# A helical minibinder against a Klosneuvirinae P-loop hydrolase

A phenylalanine sits on a helix of the target, among aliphatic side chains and close to a pair of lysines. It marks a largely hydrophobic site with a charged rim on a P-loop containing nucleoside triphosphate hydrolase homologous superfamily domain-containing protein from unclassified Klosneuvirinae.

Target sequence, possibly one domain of the protein: MNHPKIIGVTGRKFNGKDTIADYLCQNYGYVRIAYADPLKEVCRILFGFDDDQLYGKRKEEIDTRWNVTPRVLFQYIGTDIFRRQIGSVIPNLDDKFWVKCLNETIKMKLNNNPDLKFVVSDIRFQNEIDSLKNEFENVKIIRVNRPSININTSNEHESEMIENLNNIDYEVINDSNVINLYSKIETLFN

Starting 64-residue minibinder: SFWDKLSPKQKKDFEVAFDLEYKLIKYVKESLENGEITEEQYDIALALIDEFFSIVYNRILSSN

Modelled complex:
């Protein structure tokens, strides 16, 4: 069985990206990494969030200290500070900076342990795919699609961006239950 | 030394913040060297980065 060194997962929200990433970590020894991780760690410092608020279920629950959800504060810091303020004087910051951050993190972790394998759980842009495939060997990208929940015209730009991504290695349809999704992932590895 | 007096949590938080600030400053410096931004834009970007991370560092120190 050829286990890719890096697996990228892309898809619209709620289509099964986290389910796939969790399965790979639990059953194939992958280390989860995400482009948003540095931003979330800064939010831990600024707002006192715990792991469940940053990476788990309480991300969507109102924090009574701030009267907003952690998700809202992640979006504020990412949009207001990085994109709107710093990005107003540095073109393409969002496209280039976060890609460089993830690549350096992977390289540093591989320097410490060359046997590590990574799943990148939040692929959204073509340059993220291109960068991983240019910088690393044995990279595979999974696009997961869940047709039963993708009826939302207000998100047509997000759907178009994901659907138009190139260099996808595997297409996975999440049209049933989680056990069926696991079976489809197993087919890719077997 | 100052570093030796920090708690383990403070040390971890400083390392996270230093790494992100360093990468952002490096990115801004490379943008100037590549001609993608002007010296005025470079100075403005560094000032914004410094202002943001000063807040972050003060939070780490006050968390005692």
């Amino acid at each position: 069985m050829n286990h890719p060194k890096i697996i990228g997962v892309t898809g619209r929200k709620f289509n099964g990206k986290d389910t796939i990433a969790d399965y790979l970590c639990q059953n194939y020894g992958y280390v989860r990494i995400a482009y948003a991780d540095p931003l979330k760690e800064v939010c831990r410092i600024l707002f006192g969030f715990d792991d469940d608020q940053l990476y788990g279920k309480r991300k969507e629950e109102i924090d009574t200290r701030w009267n907003v959800t952690p998700r809202v504060l992640f979006q504020y810091i990412g949009t207001d500070i990085f994109r709107r303020q710093i990005g107003s004087v540095i073109p393409n910051l969002d496209d280039k900076f976060w890609v460089k951050c993830l690549n350096e993190t992977i390289k540093m972790k591989l320097n410490n342990n060359p046997d590590l394998k990574f799943v990148v759980s939040d692929i959204r842009f073509q340059n993220e795919i291109d960068s991983l495939k240019n910088e690393f060997e044995n990279v595979k990208i999974i696009r997961v699609n869940r047709p039963s929940i993708n009826i939302n015209t207000s998100n047509e730009h997000e759907s178009e961006m994901i659907e138009n991504l190139n260099n996808i290695d595997y297409e996975v349809i999440n049209d049933s239950n989680v056990i069926n999704l696991y079976s489809k992932i197993e087919t890719l590895f077997n | 030394s100052f570093w030796d007096k920090l708690s383990p949590k403070q040390k971890k938080d400083f390392e996270v913040a230093f790494d992100l600030e360093y990468k952002l400053i490096k990115y801004v410096k490379e943008s100037l060297e590549n001609g993608e931004i002007t010296e005025e834009q470079y100075d403005i970007a560094l000032a914004l980065i410094d202002e943001f991370f000063s807040i972050v560092y003060n939070r780490i120190l006050s968390s005692n």

The structures and outcomes described here are all computational predictions, and none has been checked at the bench. Each step made one or two changes to the binder and was compared with the parent, the best design up to that point. The starting design had no reliably modelled position on the target.

## Helix 1 and the target's Phe97

The first step, K23R in the binder's helix 1, improved the modelled interface. The binder now settled into a defined position, with Arg23 lying against the target's Phe97 and Cys101 and hydrogen bonding to Thr105 and the Cys101 backbone. Arginine keeps lysine's charge but reaches further and carries more donors, which probably let it tie both partners together. This variant became the parent.

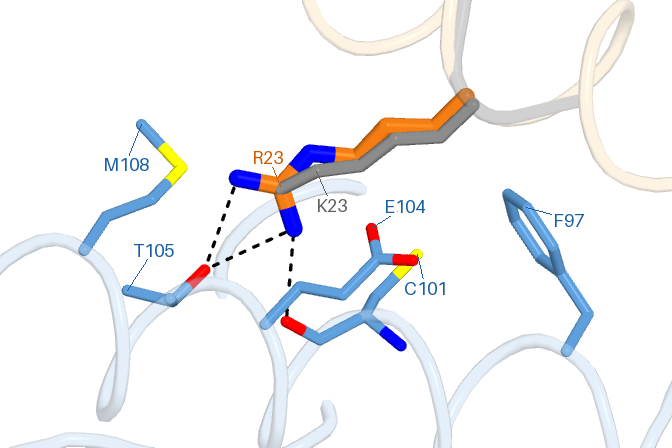
K23R beside the target's Phe97, Cys101 and Thr105, with the old side chain in gray, the new one in orange and target residues in blue. In every panel, a dashed line is a polar contact in that particular model; the text follows the consensus of the predictions, so the two can differ.

With D13A + R23M, both in helix 1, the design scored far below the parent and could no longer be placed reliably. Methionine can cover a hydrophobic surface but cannot donate arginine's hydrogen bonds, while alanine shortened a side chain that had touched the target's Ile45. Either loss could have mattered.

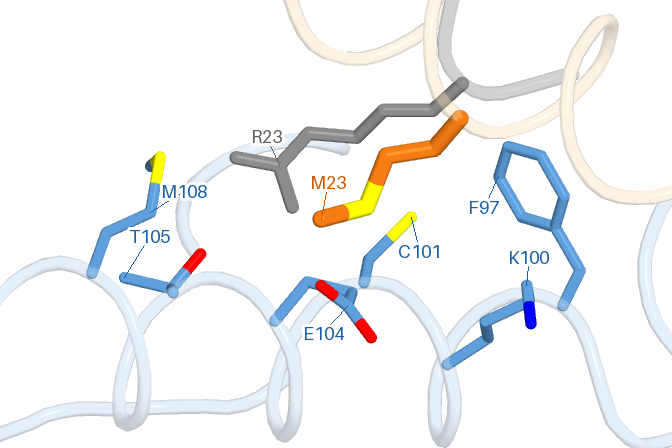
R23M with the target's Phe97, Cys101, Glu104 and Thr105.

Next came L20I + Y27F, and the modelled interface improved. The binder's Leu20 had touched the target's Pro38 and Phe97, whereas Ile20 faced Pro38 and Val42. Further along helix 1, Phe27 kept all of the tyrosine's target neighbours: Ile90, Leu93, Lys96, Phe97 and Lys100. The binder's Phe52 lost contact with the target's Ile77. A branched side chain may have fitted better near Val42, or a ring without a hydroxyl may have been easier to bury, but the two effects were not separated. Both changes were carried forward.

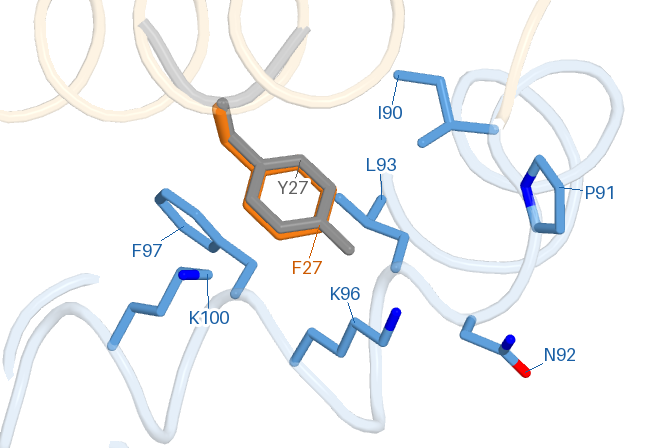
Y27F among the target's Ile90, Leu93, Lys96, Phe97 and Lys100.

## The hydrophobic face and its edges

L24M + F52T made the modelled interface deteriorate sharply, leaving no dependable binding arrangement. Leu24 in helix 1 had rested on the target's Phe82 and Phe97, and Phe52 in helix 2 on the target's Val42, Leu46 and Ile81. Trading that ring for a small polar threonine would be expected to leave a hollow, though the more flexible methionine may also have contributed.

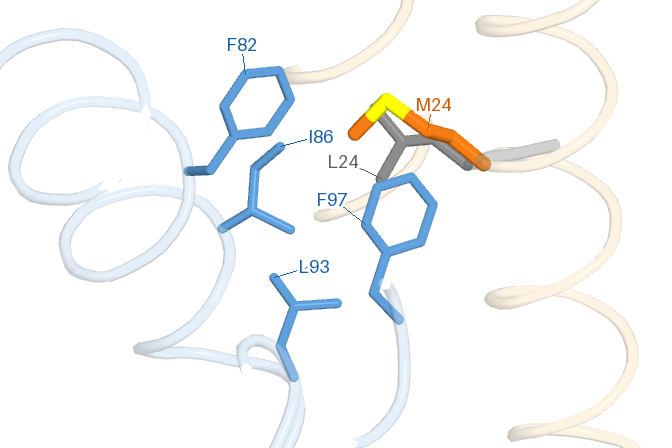
L24M near the target's Phe82, Ile86, Leu93 and Phe97.

R23D + A45E also scored far below the parent. Again the binder had no well-defined position. Aspartate is too short to follow arginine's path, cannot donate its hydrogen bonds and brings negative charge near the target's Glu104. In helix 2, glutamate put a larger, charged group where Ala45 had met the target's Ile90. Both are plausible liabilities.

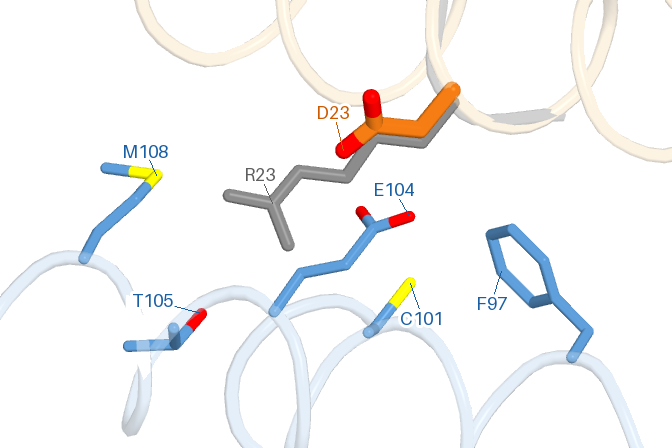
R23D, laid onto the earlier design's pose, with the target's Phe97, Cys101, Glu104 and Thr105.

The single change S31T, near the end of helix 1, scored above the parent and was kept. Serine and threonine alike only grazed the target's Ile90, so the contacts do not explain the gain.

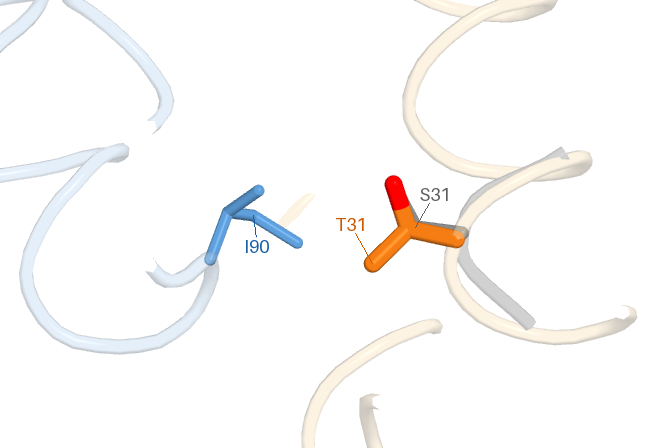
S31T next to the target's Ile90.

On introducing D13T + L48V, the modelled interface deteriorated greatly, and the binder's placement became uncertain. Asp13 had touched the target's Ile45, and Leu48 in helix 2 had reached the target's Gln85 and Ile86. Valine has less reach than leucine, and both new residues are beta-branched, which tends to suit helices less well. The pair cannot tell us which change cost more.

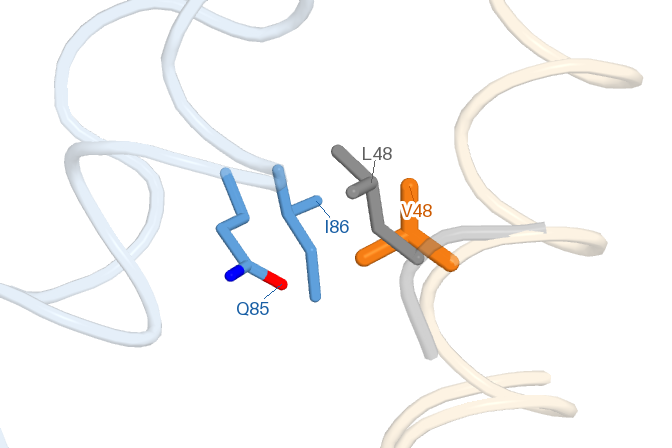
L48V beside the target's Gln85 and Ile86.

I20F + R23L scored far below the parent, although the binder still had a defined position. Phe20 kept the target's Pro38 and Val42 and added Phe82, Phe97 and Trp98, and the binder's Glu30 gained a salt bridge to the target's Lys100. Leu23, however, touched only the target's Glu104. Gone were arginine's contacts with Phe97 and Cys101, its hydrogen bonds, and the salt bridge it made to Glu104 in this parent. The extra aromatic contact may have been too little compensation, or the larger ring may itself have crowded the interface.

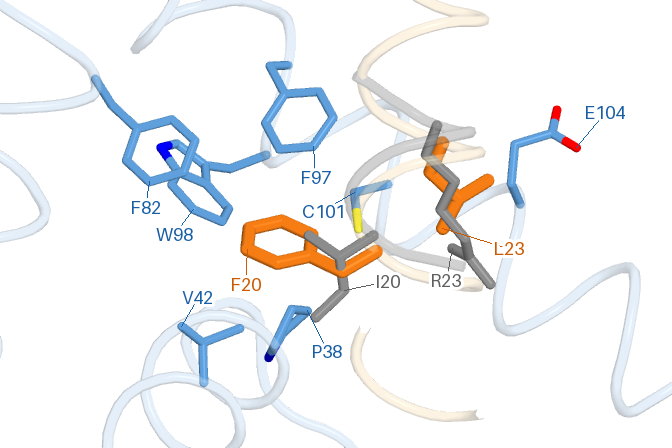
I20F + R23L with the target's Pro38, Val42, Phe82, Phe97, Trp98, Cys101 and Glu104.

## The loop and the charged rim

After T31D + E36D, the modelled interface deteriorated severely and no reliable complex emerged. Glu36, in the loop between the binder's helices, had formed a salt bridge with the target's Lys96. Aspartate keeps the charge but is one methylene shorter, perhaps too short for that pairing. Asp31 meanwhile placed a charge near the target's hydrophobic Ile90, another possible cost.

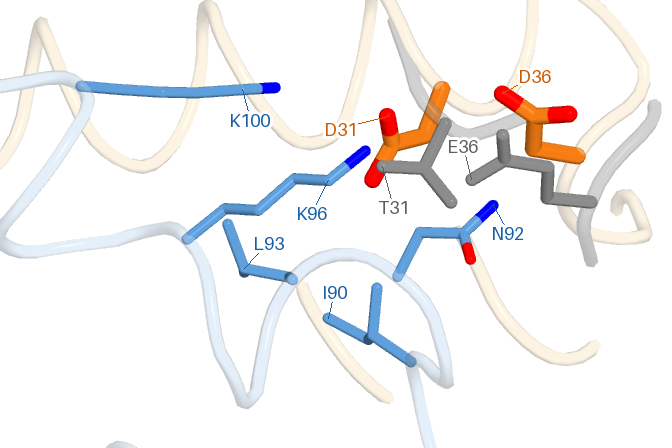
T31D + E36D near the target's Ile90, Lys96 and Lys100.

E15L + Q41K scored above the parent and replaced it. Position 15 in helix 1 made no persistent target contact with either side chain, and Lys41 in helix 2 leaned on the target's Val89 as glutamine had. The differences appeared elsewhere: the binder's Asp13 and Glu30 formed salt bridges with the target's Arg44 and Lys100, respectively. The binder's Lys9 also came close to the like-charged Arg44, and its Leu48 lost the target's Gln85. Any benefit was probably indirect, perhaps through a small shift in how the helices sat.

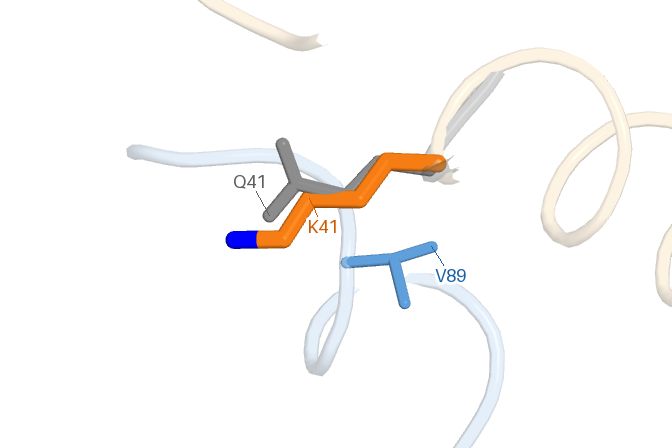
Q41K against the target's Val89.

## Side chains around the target's Phe82 and Phe97

R23K alone sent the design far below the parent. Lysine still lay against the target's Phe97 and Cys101 and still hydrogen bonded to Thr105, but the bond to the Cys101 backbone disappeared. Since the charge was unchanged, this isolated reversal suggests that the reach and multiple donors of the guanidinium group were what mattered, in agreement with the first step.

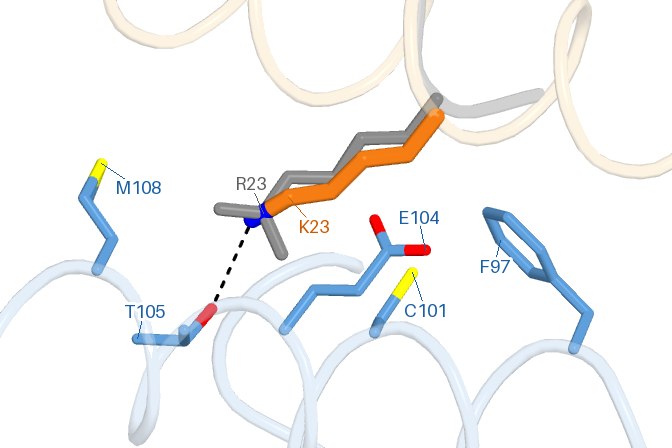
R23K with the target's Phe97, Cys101 and Thr105.

The modelled interface deteriorated heavily with L24M + F27I. Met24 kept the target's Phe97 and added Phe82, and the binder's Leu48 regained the target's Gln85. But Ile27 held only Phe97 and Lys100, giving up the target's Ile90, Leu93 and Lys96. Further along the interface, the binder's Lys9 and Asp13 lost the target's Arg44, and its Val16 lost the target's Glu41. Isoleucine apparently could not span the surface covered by a ring. Methionine at 24 was never tried alone, so its share remains unknown.

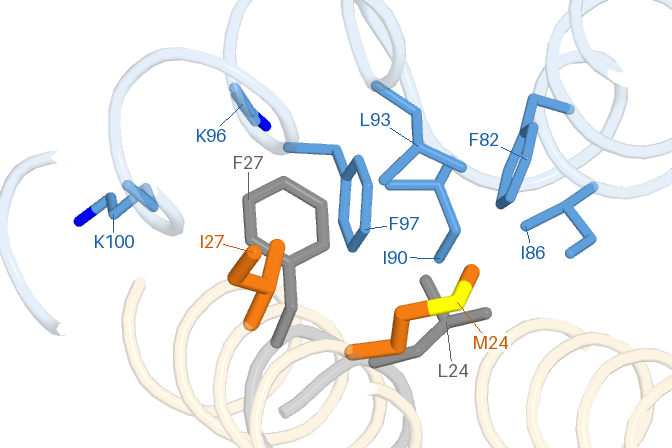
F27I + L24M with the target's Phe82, Ile90, Leu93, Lys96, Phe97 and Lys100.

F53W, in helix 2, scored below the parent. Phenylalanine had only brushed the target's Val42, whereas tryptophan pressed against both Val42 and Phe82. More contact thus did not give a better design; the bulky indole may have disturbed the fit around it.

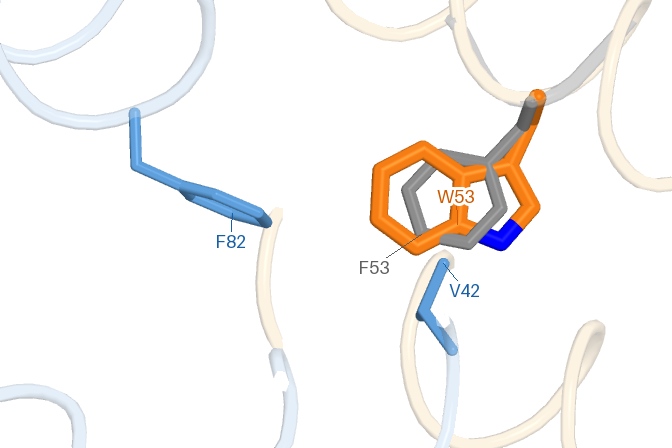
F53W beside the target's Val42 and Phe82.

## Helix 2 and the target's Gln85 and Ile86

With F27Y + F52Y, the modelled interface deteriorated markedly. Tyr27 kept the same target neighbours as phenylalanine. Tyr52, by contrast, left the target's Val42, Leu46, Ile77 and Phe82, kept Ile81, and turned toward Ile86 and Gln85, hydrogen bonding to the latter. The binder's Lys9 and Asp13 again lost the target's Arg44, and its Thr31 lost the target's Pro91. The hydroxyl at 52 may have drawn the ring out of its hydrophobic pocket to find a polar partner. That makes it the likelier cause, though neither change was isolated.

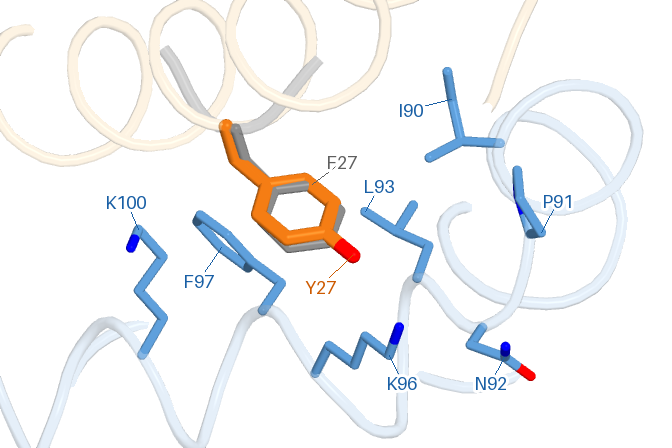
F27Y with the target's Ile90, Leu93, Lys96, Phe97 and Lys100.

L48E + S62A scored above the parent, and both changes were retained. Leu48 had touched only the target's Ile86, while Glu48 lay along both Gln85 and Ile86. The binder's Leu24 also gained the target's Ile86, and its Thr31 lost the target's Pro91. Glutamate may suit this edge because its methylenes can pack while its carboxylate stays solvated. Position 62 had no lasting target contact before or after, but alanine could have helped by favouring the helix.

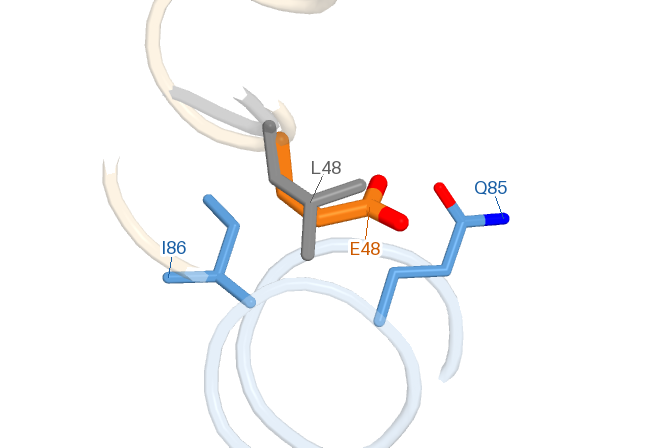
L48E alongside the target's Gln85 and Ile86.

## The assembled interface

That variant was the best of the run, scoring far above the start with a confidently predicted interface. It carried E15L + L20I + K23R + Y27F + S31T + Q41K + L48E + S62A.

Final sequence: SFWDKLSPKQKKDFLVAFDIEYRLIKFVKETLENGEITEEKYDIALAEIDEFFSIVYNRILASN

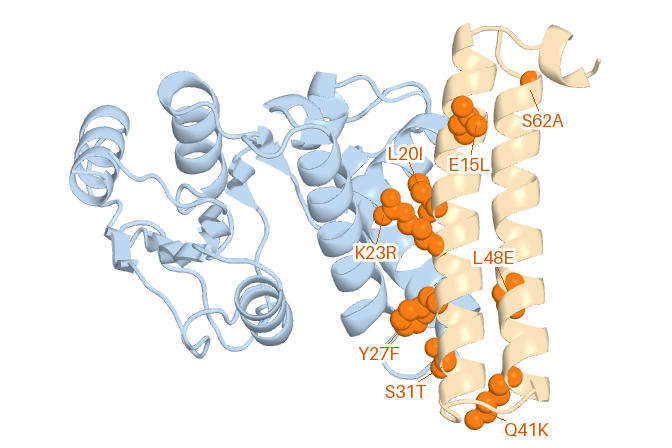
The final complex, with the target in pale blue, the binder in pale orange and the side chains that differ from the start as orange spheres.

## What this target wants

The predictions most clearly favour arginine at binder position 23, lying across the target's Phe97 and hydrogen bonding to Thr105 and the Cys101 backbone. Around it they favour a hydrophobic face: Phe27 against the target's Leu93, Lys96, Phe97 and Lys100; Leu24 against Phe82, Ile86 and Phe97; and Ile20 against Pro38 and Val42. From helix 2, Phe52 fills the pocket formed by the target's Val42, Leu46, Ile77, Ile81 and Phe82.

At the rim, the models favour keeping the binder's acidic Asp13, Glu30 and Glu36 opposite the target's Arg44, Lys100 and Lys96, respectively. They also favour a small residue at 45 beside the target's Ile90, and enough length at 48 to reach the target's Gln85 and Ile86.

The changes to avoid on the most direct predicted evidence are lysine at 23 and tryptophan at 53. Paired changes argue less firmly against nonpolar or acidic residues at 23, polar groups at 52, losing the ring at 27, and shortening 36 or 48. In these models, added contacts alone did not guarantee a better interface.